# Fitting a nanobody to the bacterial enzyme HPPK

The target is bacterial 2-amino-4-hydroxy-6-hydroxymethyldihydropteridine diphosphokinase (HPPK), an enzyme of folate synthesis. The site consists largely of loops, with an acidic patch, several arginines and histidines, and a tryptophan. The binder is a 118-residue nanobody.

Target sequence: MIFIGLGSSVGDAQAYFDQAQKLLKISSIEVLQQSKPLRNPPQGGVAKNEFTNAVWEIAFPETKWEKINWILLPKWRREKLKALKLLKILQSCENVCARSREKRWDDRTLDLDILMFHAIRINSHHLTIPHPLIPERNFVLLPWQELVDKNFEIPKFGKISDLIQRLND

Starting nanobody: EVQLVESGGGLVQPGGSLRLSCAASDYISRLKATGWYRQAPGKGREFVAAIRNSGIIYYADSVKGRFTISRDNSKNTVYLQMNSLRAEDTAVYYCAATYGGSGGFDYWGQGTQVTVSS

Here is the predicted structure of the unmutated complex.
Amino acid sequence: MIFIGLGSSVGDAQAYFDQAQKLLKISSIEVLQQSKPLRNPPQGGVAKNEFTNAVWEIAFPETKWEKINWILLPKWRREKLKALKLLKILQSCENVCARSREKRWDDRTLDLDILMFHAIRINSHHLTIPHPLIPERNFVLLPWQELVDKNFEIPKFGKISDLIQRLND
Amino acid sequence: EVQLVESGGGLVQPGGSLRLSCAASDYISRLKATGWYRQAPGKGREFVAAIRNSGIIYYADSVKGRFTISRDNSKNTVYLQMNSLRAEDTAVYYCAATYGGSGGFDYWGQGTQVTVSS
Repeated sequence: MIFIGLGSSVGDAQAYFDQAQKLLKISSIEVLQQSKPLRNPPQGGVAKNEFTNAVWEIAFPETKWEKINWILLPKWRREKLKALKLLKILQSCENVCARSREKRWDDRTLDLDILMFHAIRINSHHLTIPHPLIPERNFVLLPWQELVDKNFEIPKFGKISDLIQRLND
Repeated sequence: EVQLVESGGGLVQPGGSLRLSCAASDYISRLKATGWYRQAPGKGREFVAAIRNSGIIYYADSVKGRFTISRDNSKNTVYLQMNSLRAEDTAVYYCAATYGGSGGFDYWGQGTQVTVSS
């Protein structure tokens, strides 16, 4: 199971999410499930815009080229390579959305984060999976809970229901 | 979580230059964005500049053409080169960082004083 987090602080957030889905489909990424958008007050003390968040489950199958060229790699290594490719695709989607707007910091159009990539753990200079702020963010956990059962286990962090409970305590 | 430490502030004459540095305790390549804010006495914190991990850069209109944000991933350091300094640039300058998704900056340094005075 692969989950990504979405956020948008300007314009019609759903329009940017729809654009992201189109761009992901070009890269052979299928969106399997979408949470309802969650609107949030500005975060971080100085932000001026309301922020909208969602969580998507996606599929990102290996291409024919990858199956051939990775045939000798163990599953965990193939998954790490796919996760790094996903990161680059998500960054490209963010850049496309940023180009279509007036460039002010408070006009950020789209943030895309890898929350979870199967059961793998990555801790590199460019990427941490599972996403390190999952246990601290209601605007991630609440949309995510719509897509999974209450006993769903997030690698490293445990049950999603327990994480939500701890934030409410 | 990332800790941020600013340095390079000081006293400078109008028209002078300063270079601020922000050292991060985590890889800045993991951060969605890093940036600079400033706070003059009796005023709120205002945006100065930001750089995304993708390389997209943002400036406040008041500093465009005079200030340059940059980063060095190998040193985990973000810089603010401030040229043609004016009295209105006098403030405490704060480094800020975010992992993204929050609508704002999640982490802040303690600030460094910049004073532009004759």

All structures and binding effects here come from computation, not measurement. Numbering runs sequentially along each chain and follows no antibody scheme. Each trial modifies the working design, meaning the best so far, and is compared with it.

## Across the three binding loops

Trial 1 makes Y27P, A33V and G101L. Binder Tyr27 rests on target His125, Ala33 on target Trp105, and the Gly101 backbone hydrogen-bonds to target Asn53 and Asp111. With these changes, binding is expected to stay about level, and they are not kept. Pro27 still meets His125, Val33 leaves Trp105, and Leu101 keeps the backbone bonds while reaching target Gly5, Leu6 and Asp113. Gains and losses may cancel.

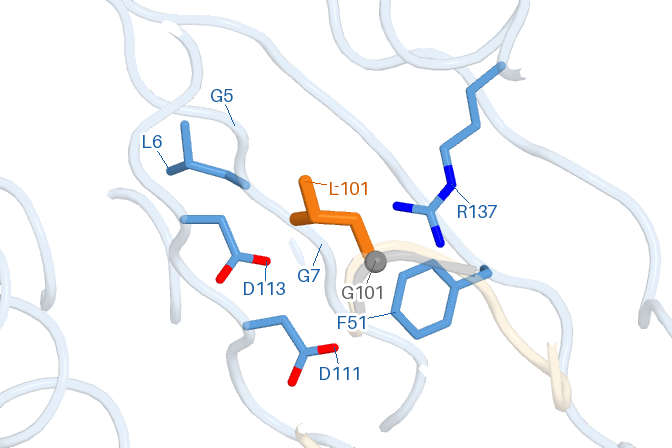
G101L near target Gly5, Leu6, Asp111 and Asp113, with the old side chain gray, the new one orange and target residues blue. Here and below, any dashes link polar atoms that lie close in one sampled model; the text counts only contacts that most of the models share.

Trial 2 combines I56V, Y58L and G100N. Binder Ile56 touches target Asn95, Tyr58 lies along target Lys103, Arg104 and Trp105, and the Gly100 backbone bonds to target Arg137. Afterward, the binder is predicted to hold on far more loosely than the working design. No reliable bound arrangement emerges, so contacts cannot identify the cause.

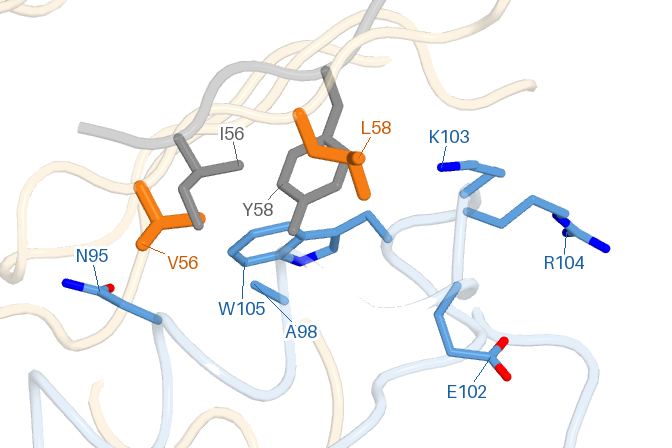
Y58L and I56V beside target Asn95, Lys103, Arg104 and Trp105.

Trial 3 makes Y27S, A33P and Y99D, replacing residues that touch target His125, Trp105 and Leu133, respectively. According to the model, this likely diminishes binding greatly. The binder cannot be placed with confidence. Lost aromatic surface or a proline-distorted CDR1 could be responsible, but neither is tested alone.

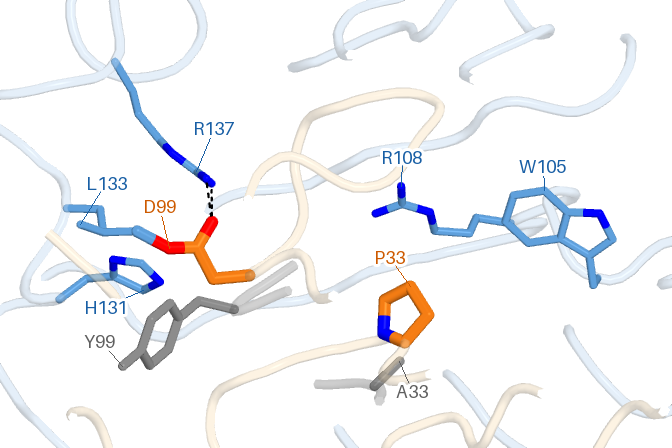
Y99D and A33P with target Trp105, His131 and Leu133.

Trial 4 pairs R30F with F105K. Binder Arg30 hydrogen-bonds to target Asn123, Thr128 and the Ser124 backbone, while binder Phe105 sits against target Trp105. For this variant, binding is expected to fall sharply. There is no dependable complex to inspect, though a phenylalanine side chain cannot supply arginine's hydrogen bonds.

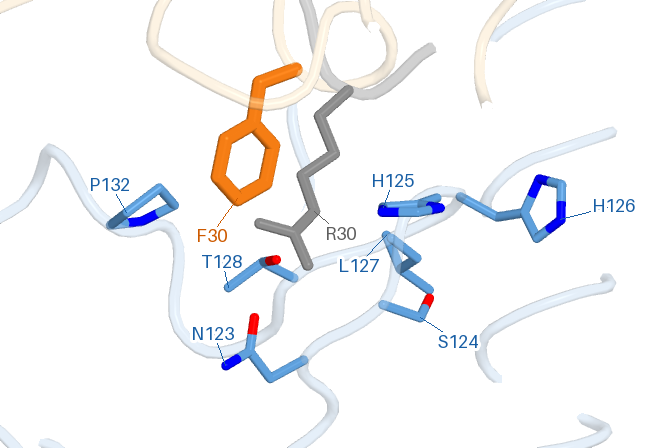
R30F beside the target stretch from Asn123 to Thr128.

Trial 5 makes Y58E and D106F. Binder Tyr58 covers target Lys103 through Trp105, and binder Asp106 forms a salt bridge with target Arg137. The modelled grip is then looser than the working design's. Glu58 touches Trp105 and bonds to its backbone but leaves Lys103 and Arg104, while Phe106 trades the salt bridge for contact with target Gln43. Either loss could matter.

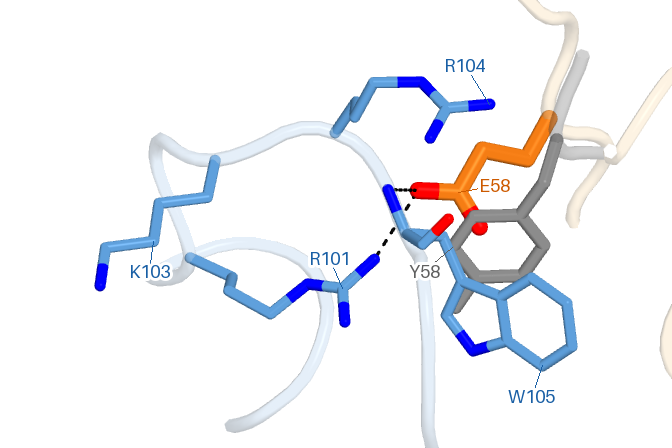
Y58E next to target Lys103, Arg104 and Trp105.

Trial 6 is N53Q, at a CDR2 residue that only grazes target Gln91. The model suggests essentially no effect on binding, so the starting sequence remains the working design. Gln53 reaches the backbone of target His126, while binder Gly103 loses a backbone bond to target Arg108, perhaps an even exchange.

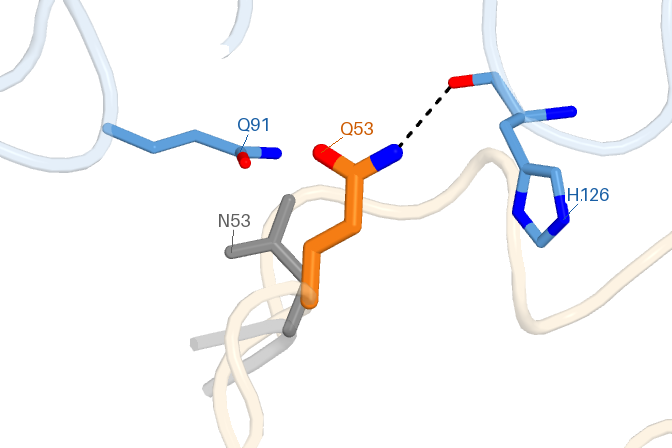
N53Q with target Gln91 and His126.

## CDR3 and the target loops around it

Trial 7 is G104D. Binder Gly104 makes only glancing contact with target Gln43 and Arg108. Once aspartate is in place, binding is expected to increase greatly, and the change joins the working design. Asp104 hydrogen-bonds to the backbone of target Val46 and Ala47. Elsewhere, binder Arg30, Thr98 and Tyr99 gain contacts with target Leu127, Trp105 and His131, respectively. A carboxylate is a good acceptor for backbone NH groups, so it probably anchors CDR3 to a loop that glycine could scarcely engage.

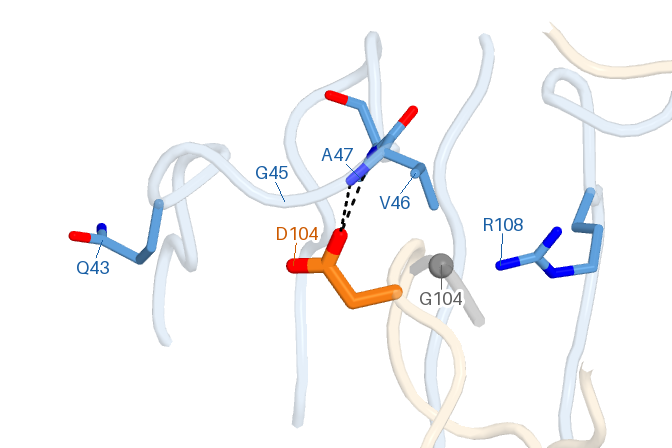
G104D beside target Gln43, Val46 and Ala47.

Trial 8 is S102G. Binder Ser102 touches target Phe139 and bonds through its backbone to target Arg108. After the change, the binder is predicted to hold on about as tightly, and serine stays. Gly102 keeps the backbone bond without the Phe139 contact, suggesting that the serine side chain contributes little.

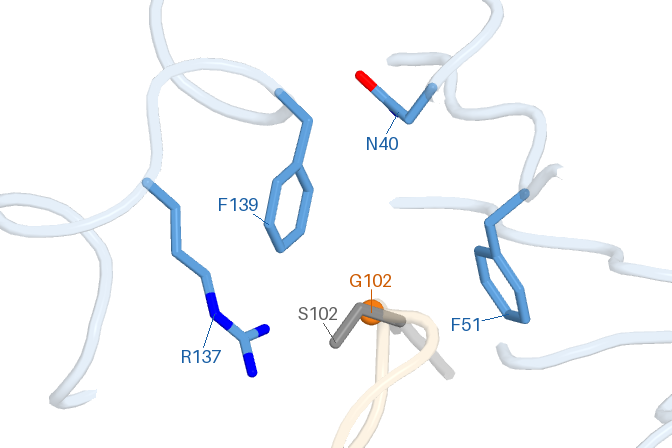
S102G near target Asn40, Phe51 and Phe139.

Trial 9 makes S102P and G103R, replacing that same serine and a glycine that skims target Val46, Ala47, Phe51 and Arg108. By the model's account, the pair likely weakens binding severely. Pro102 meets target Phe51 and Phe139, and Arg103 meets target Ser9 and Ala47, but binder Gly101 loses its bonds to target Asn53 and Asp111. The stiffer, bulkier turn may no longer seat as before.

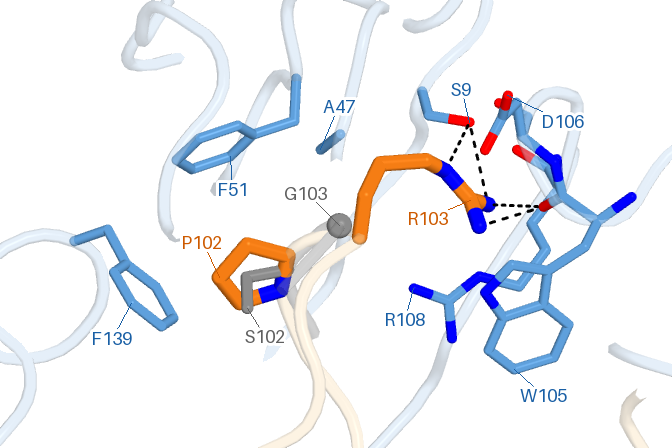
S102P and G103R among target Ser9, Ala47, Phe51 and Phe139.

Trial 10 combines S102G with F105W. Binder Ser102 contacts target Arg108 and Phe139, and binder Phe105 leans on target Trp105. With both changes, binding is expected to increase, and both are carried forward. Gly102 retains its backbone bond, and the binder's new tryptophan lies against the target's. Since S102G alone is neutral, the larger ring is the likelier source of the gain, although the two may cooperate.

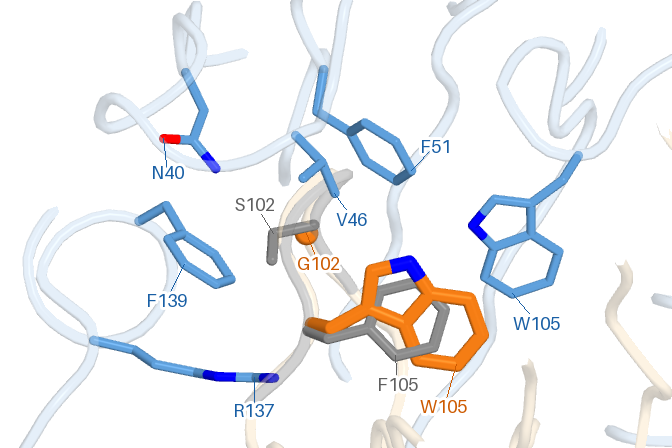
S102G and F105W with target Val46, Phe51, Trp105 and Phe139.

## The histidine-bearing loops and their neighbors

Trial 11 is Y27M. In the working design, binder Tyr27 lies against target Ser124 and His125 and hydrogen-bonds to the latter. With methionine, the binder is predicted to hold on more loosely. Met27 keeps only the His125 packing, and binder Arg30 loses its bond to target Thr128. Tyrosine may help position CDR1 here, though the level result with Y27P among the changes of trial 1 suggests that its value depends on context.

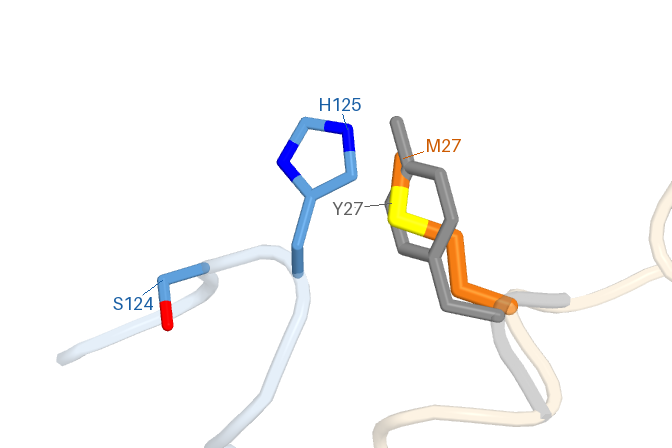
Y27M beside target Ser124 and His125.

Trial 12 is G100V, at the glycine whose backbone bonds to target Arg137. The model indicates that this likely diminishes binding. Val100 touches target His131, Leu133, Arg137 and Phe139, but the backbone bond disappears, and binder Gly101 switches from target Asn53 and Asp111 to Asp113. A side chain here appears to shift the loop, at a cost the added packing does not repay.

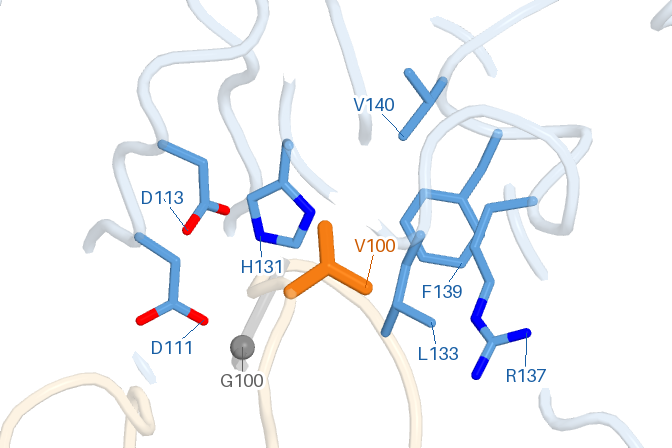
G100V among target His131, Leu133, Arg137 and Phe139.

## Around target Trp105 and the acidic patch

Trial 13 makes L31F, D104G and W105F. Binder Leu31 has no consistent target partner, Asp104 bonds to the backbone of target Gln43, Val46 and Ala47, and binder Trp105 meets target Trp105. In this variant, binding is expected to drop steeply. Phe31 finds no partner either, Phe105 keeps the tryptophan contact, and Gly104 loses the backbone bonds. Losing that anchor is probably the main cost, given trial 7.

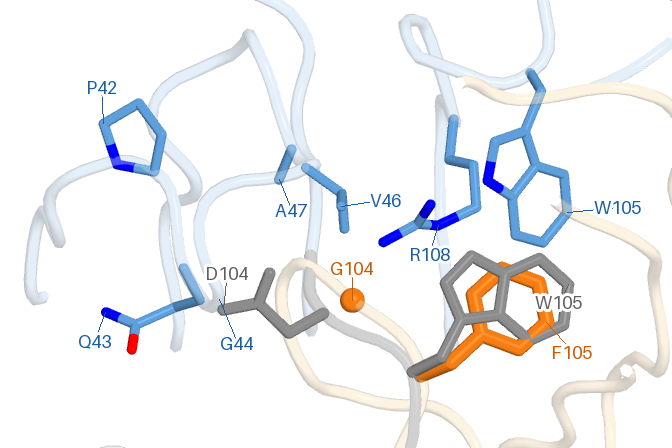
D104G and W105F near target Gln43, Val46, Ala47 and Trp105.

Trial 14 pairs A50I with R52L. Binder Ala50 sits against target Trp105, and Arg52 now forms salt bridges with target Glu102 and Asp111. After these changes, the computed hold is far looser. Leu52 makes no lasting contact, Ile50 hardly reaches Trp105, and binder Ala33 and Ser54 lose interactions too. Removing a positive charge beside acidic residues is a plausible cause, and isoleucine may also fit poorly.

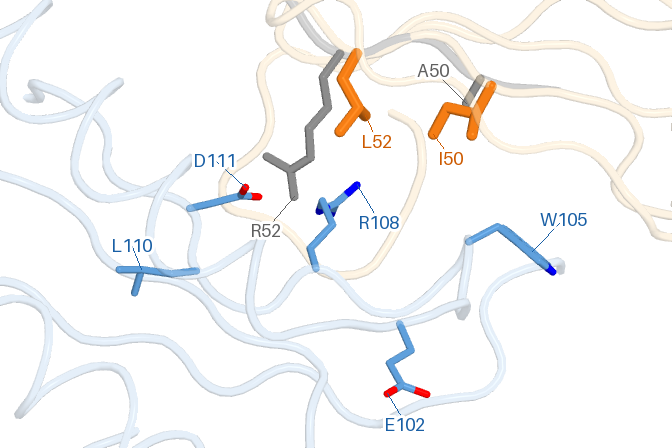
R52L and A50I with target Glu102, Trp105 and Asp111.

Trial 15 makes A33Y, R52K and W105V. Binder Ala33 and Trp105 both touch target Trp105, while Arg52 pairs with target Glu102 and Asp111. From what the model says, the combination likely enhances binding, and all three changes are kept. Tyr33 lies against target Trp105 and Arg108 and hydrogen-bonds to Asp111. Lys52 bridges target Glu94 and Asp111 and bonds to the Leu110 backbone. Val105 only brushes target Val46, while binder Tyr37 gains a hydrogen bond to target Trp105. Tyr33 may take over the aromatic role of position 105 as lysine preserves the charge, but no change is isolated.

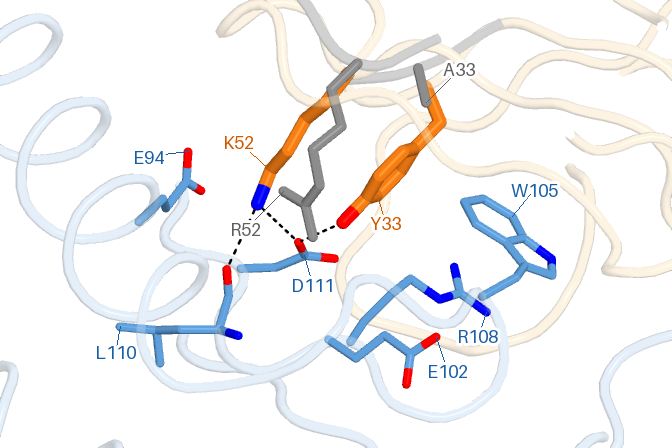
R52K and A33Y facing target Glu94, Trp105, Arg108 and Asp111.

Trial 16 makes Y58Q, G102Q and G103K. Binder Tyr58 spans target Lys103, Arg104, Trp105 and Arg108, while both glycines lightly touch target Phe51 and Arg108. With this set, binding is expected to decrease greatly. Gln58 retains only faint contact, Gln102 meets target Asn53 and Phe139, and the backbone of binder Lys103 bonds to Arg108. The missing ring, a crowded turn or both may be responsible.

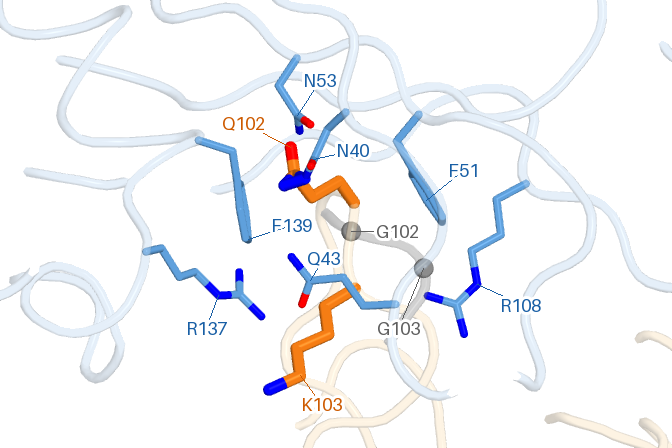
G102Q and G103K near target Phe51, Asn53, Arg108 and Phe139.

Trial 17 makes Y27L, I57D and G103M. Binder Tyr27 contacts target Ser124 and His125, Ile57 grazes target Lys103, and Gly103 skims target Ala47, Phe51 and Arg108. The resulting binder is predicted to hold on much more loosely. Leu27 keeps only His125, Asp57 has no stable partner, and Met103 reaches target Phe139. Binder Arg30 loses its bond to target Thr128, as in trial 11, so a loosened CDR1 may contribute alongside bulk at position 103.

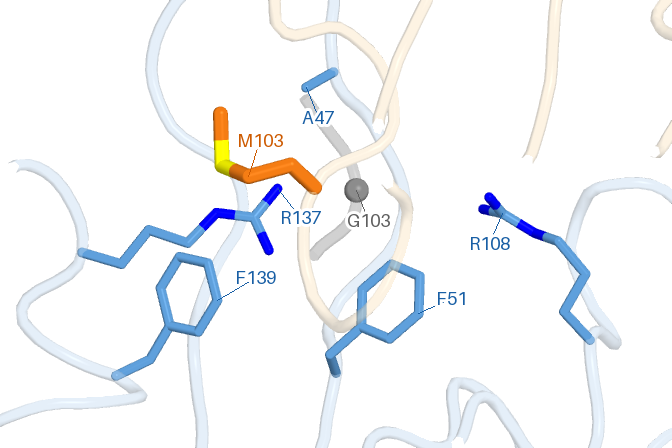
G103M among target Ala47, Phe51, Arg108 and Phe139.

## The whole interface

The best design overall comes from trial 15. It carries A33Y, R52K, S102G, G104D and F105V relative to the start, and is predicted to bind far better.

Final nanobody: EVQLVESGGGLVQPGGSLRLSCAASDYISRLKYTGWYRQAPGKGREFVAAIKNSGIIYYADSVKGRFTISRDNSKNTVYLQMNSLRAEDTAVYYCAATYGGGGDVDYWGQGTQVTVSS

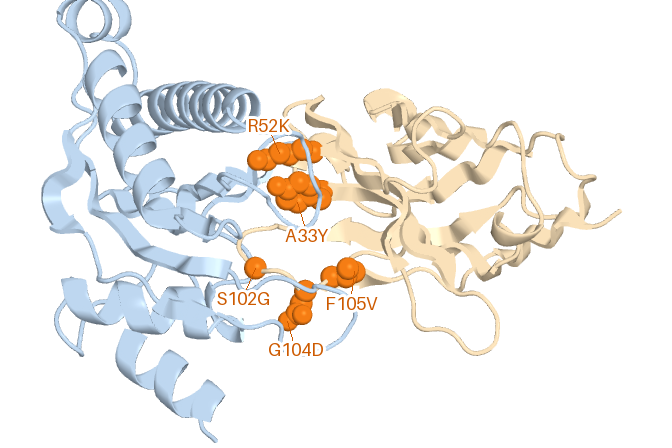
The final complex, with the target pale blue, the binder pale orange and side chains that differ from the start as orange spheres.

The predictions most clearly favor aspartate at binder position 104, accepting backbone hydrogen bonds from the target loop spanning Gln43 to Ala47. They also favor aromatic residues around target Trp105, here binder Tyr33, Tyr37, Phe47 and Tyr58, with a small Ala50 alongside. In that setting, binder position 105 can be valine. The acidic patch of target Glu94, Asp111 and Asp113 suits positive side chains at binder positions 32 and 52. The favored design also retains Tyr27 and Arg30 against target Asn123 through Thr128, Tyr99 against target His131 through Leu133, and Asp106 paired with target Arg137.

The predictions disfavor stripping these rings and charges without replacement, or adding bulk at binder positions 100, 102 and 103, although much of that evidence comes from combined changes. This CDR3 turn fares best with small residues that preserve its backbone hydrogen bonds, even when larger ones would touch more of the target.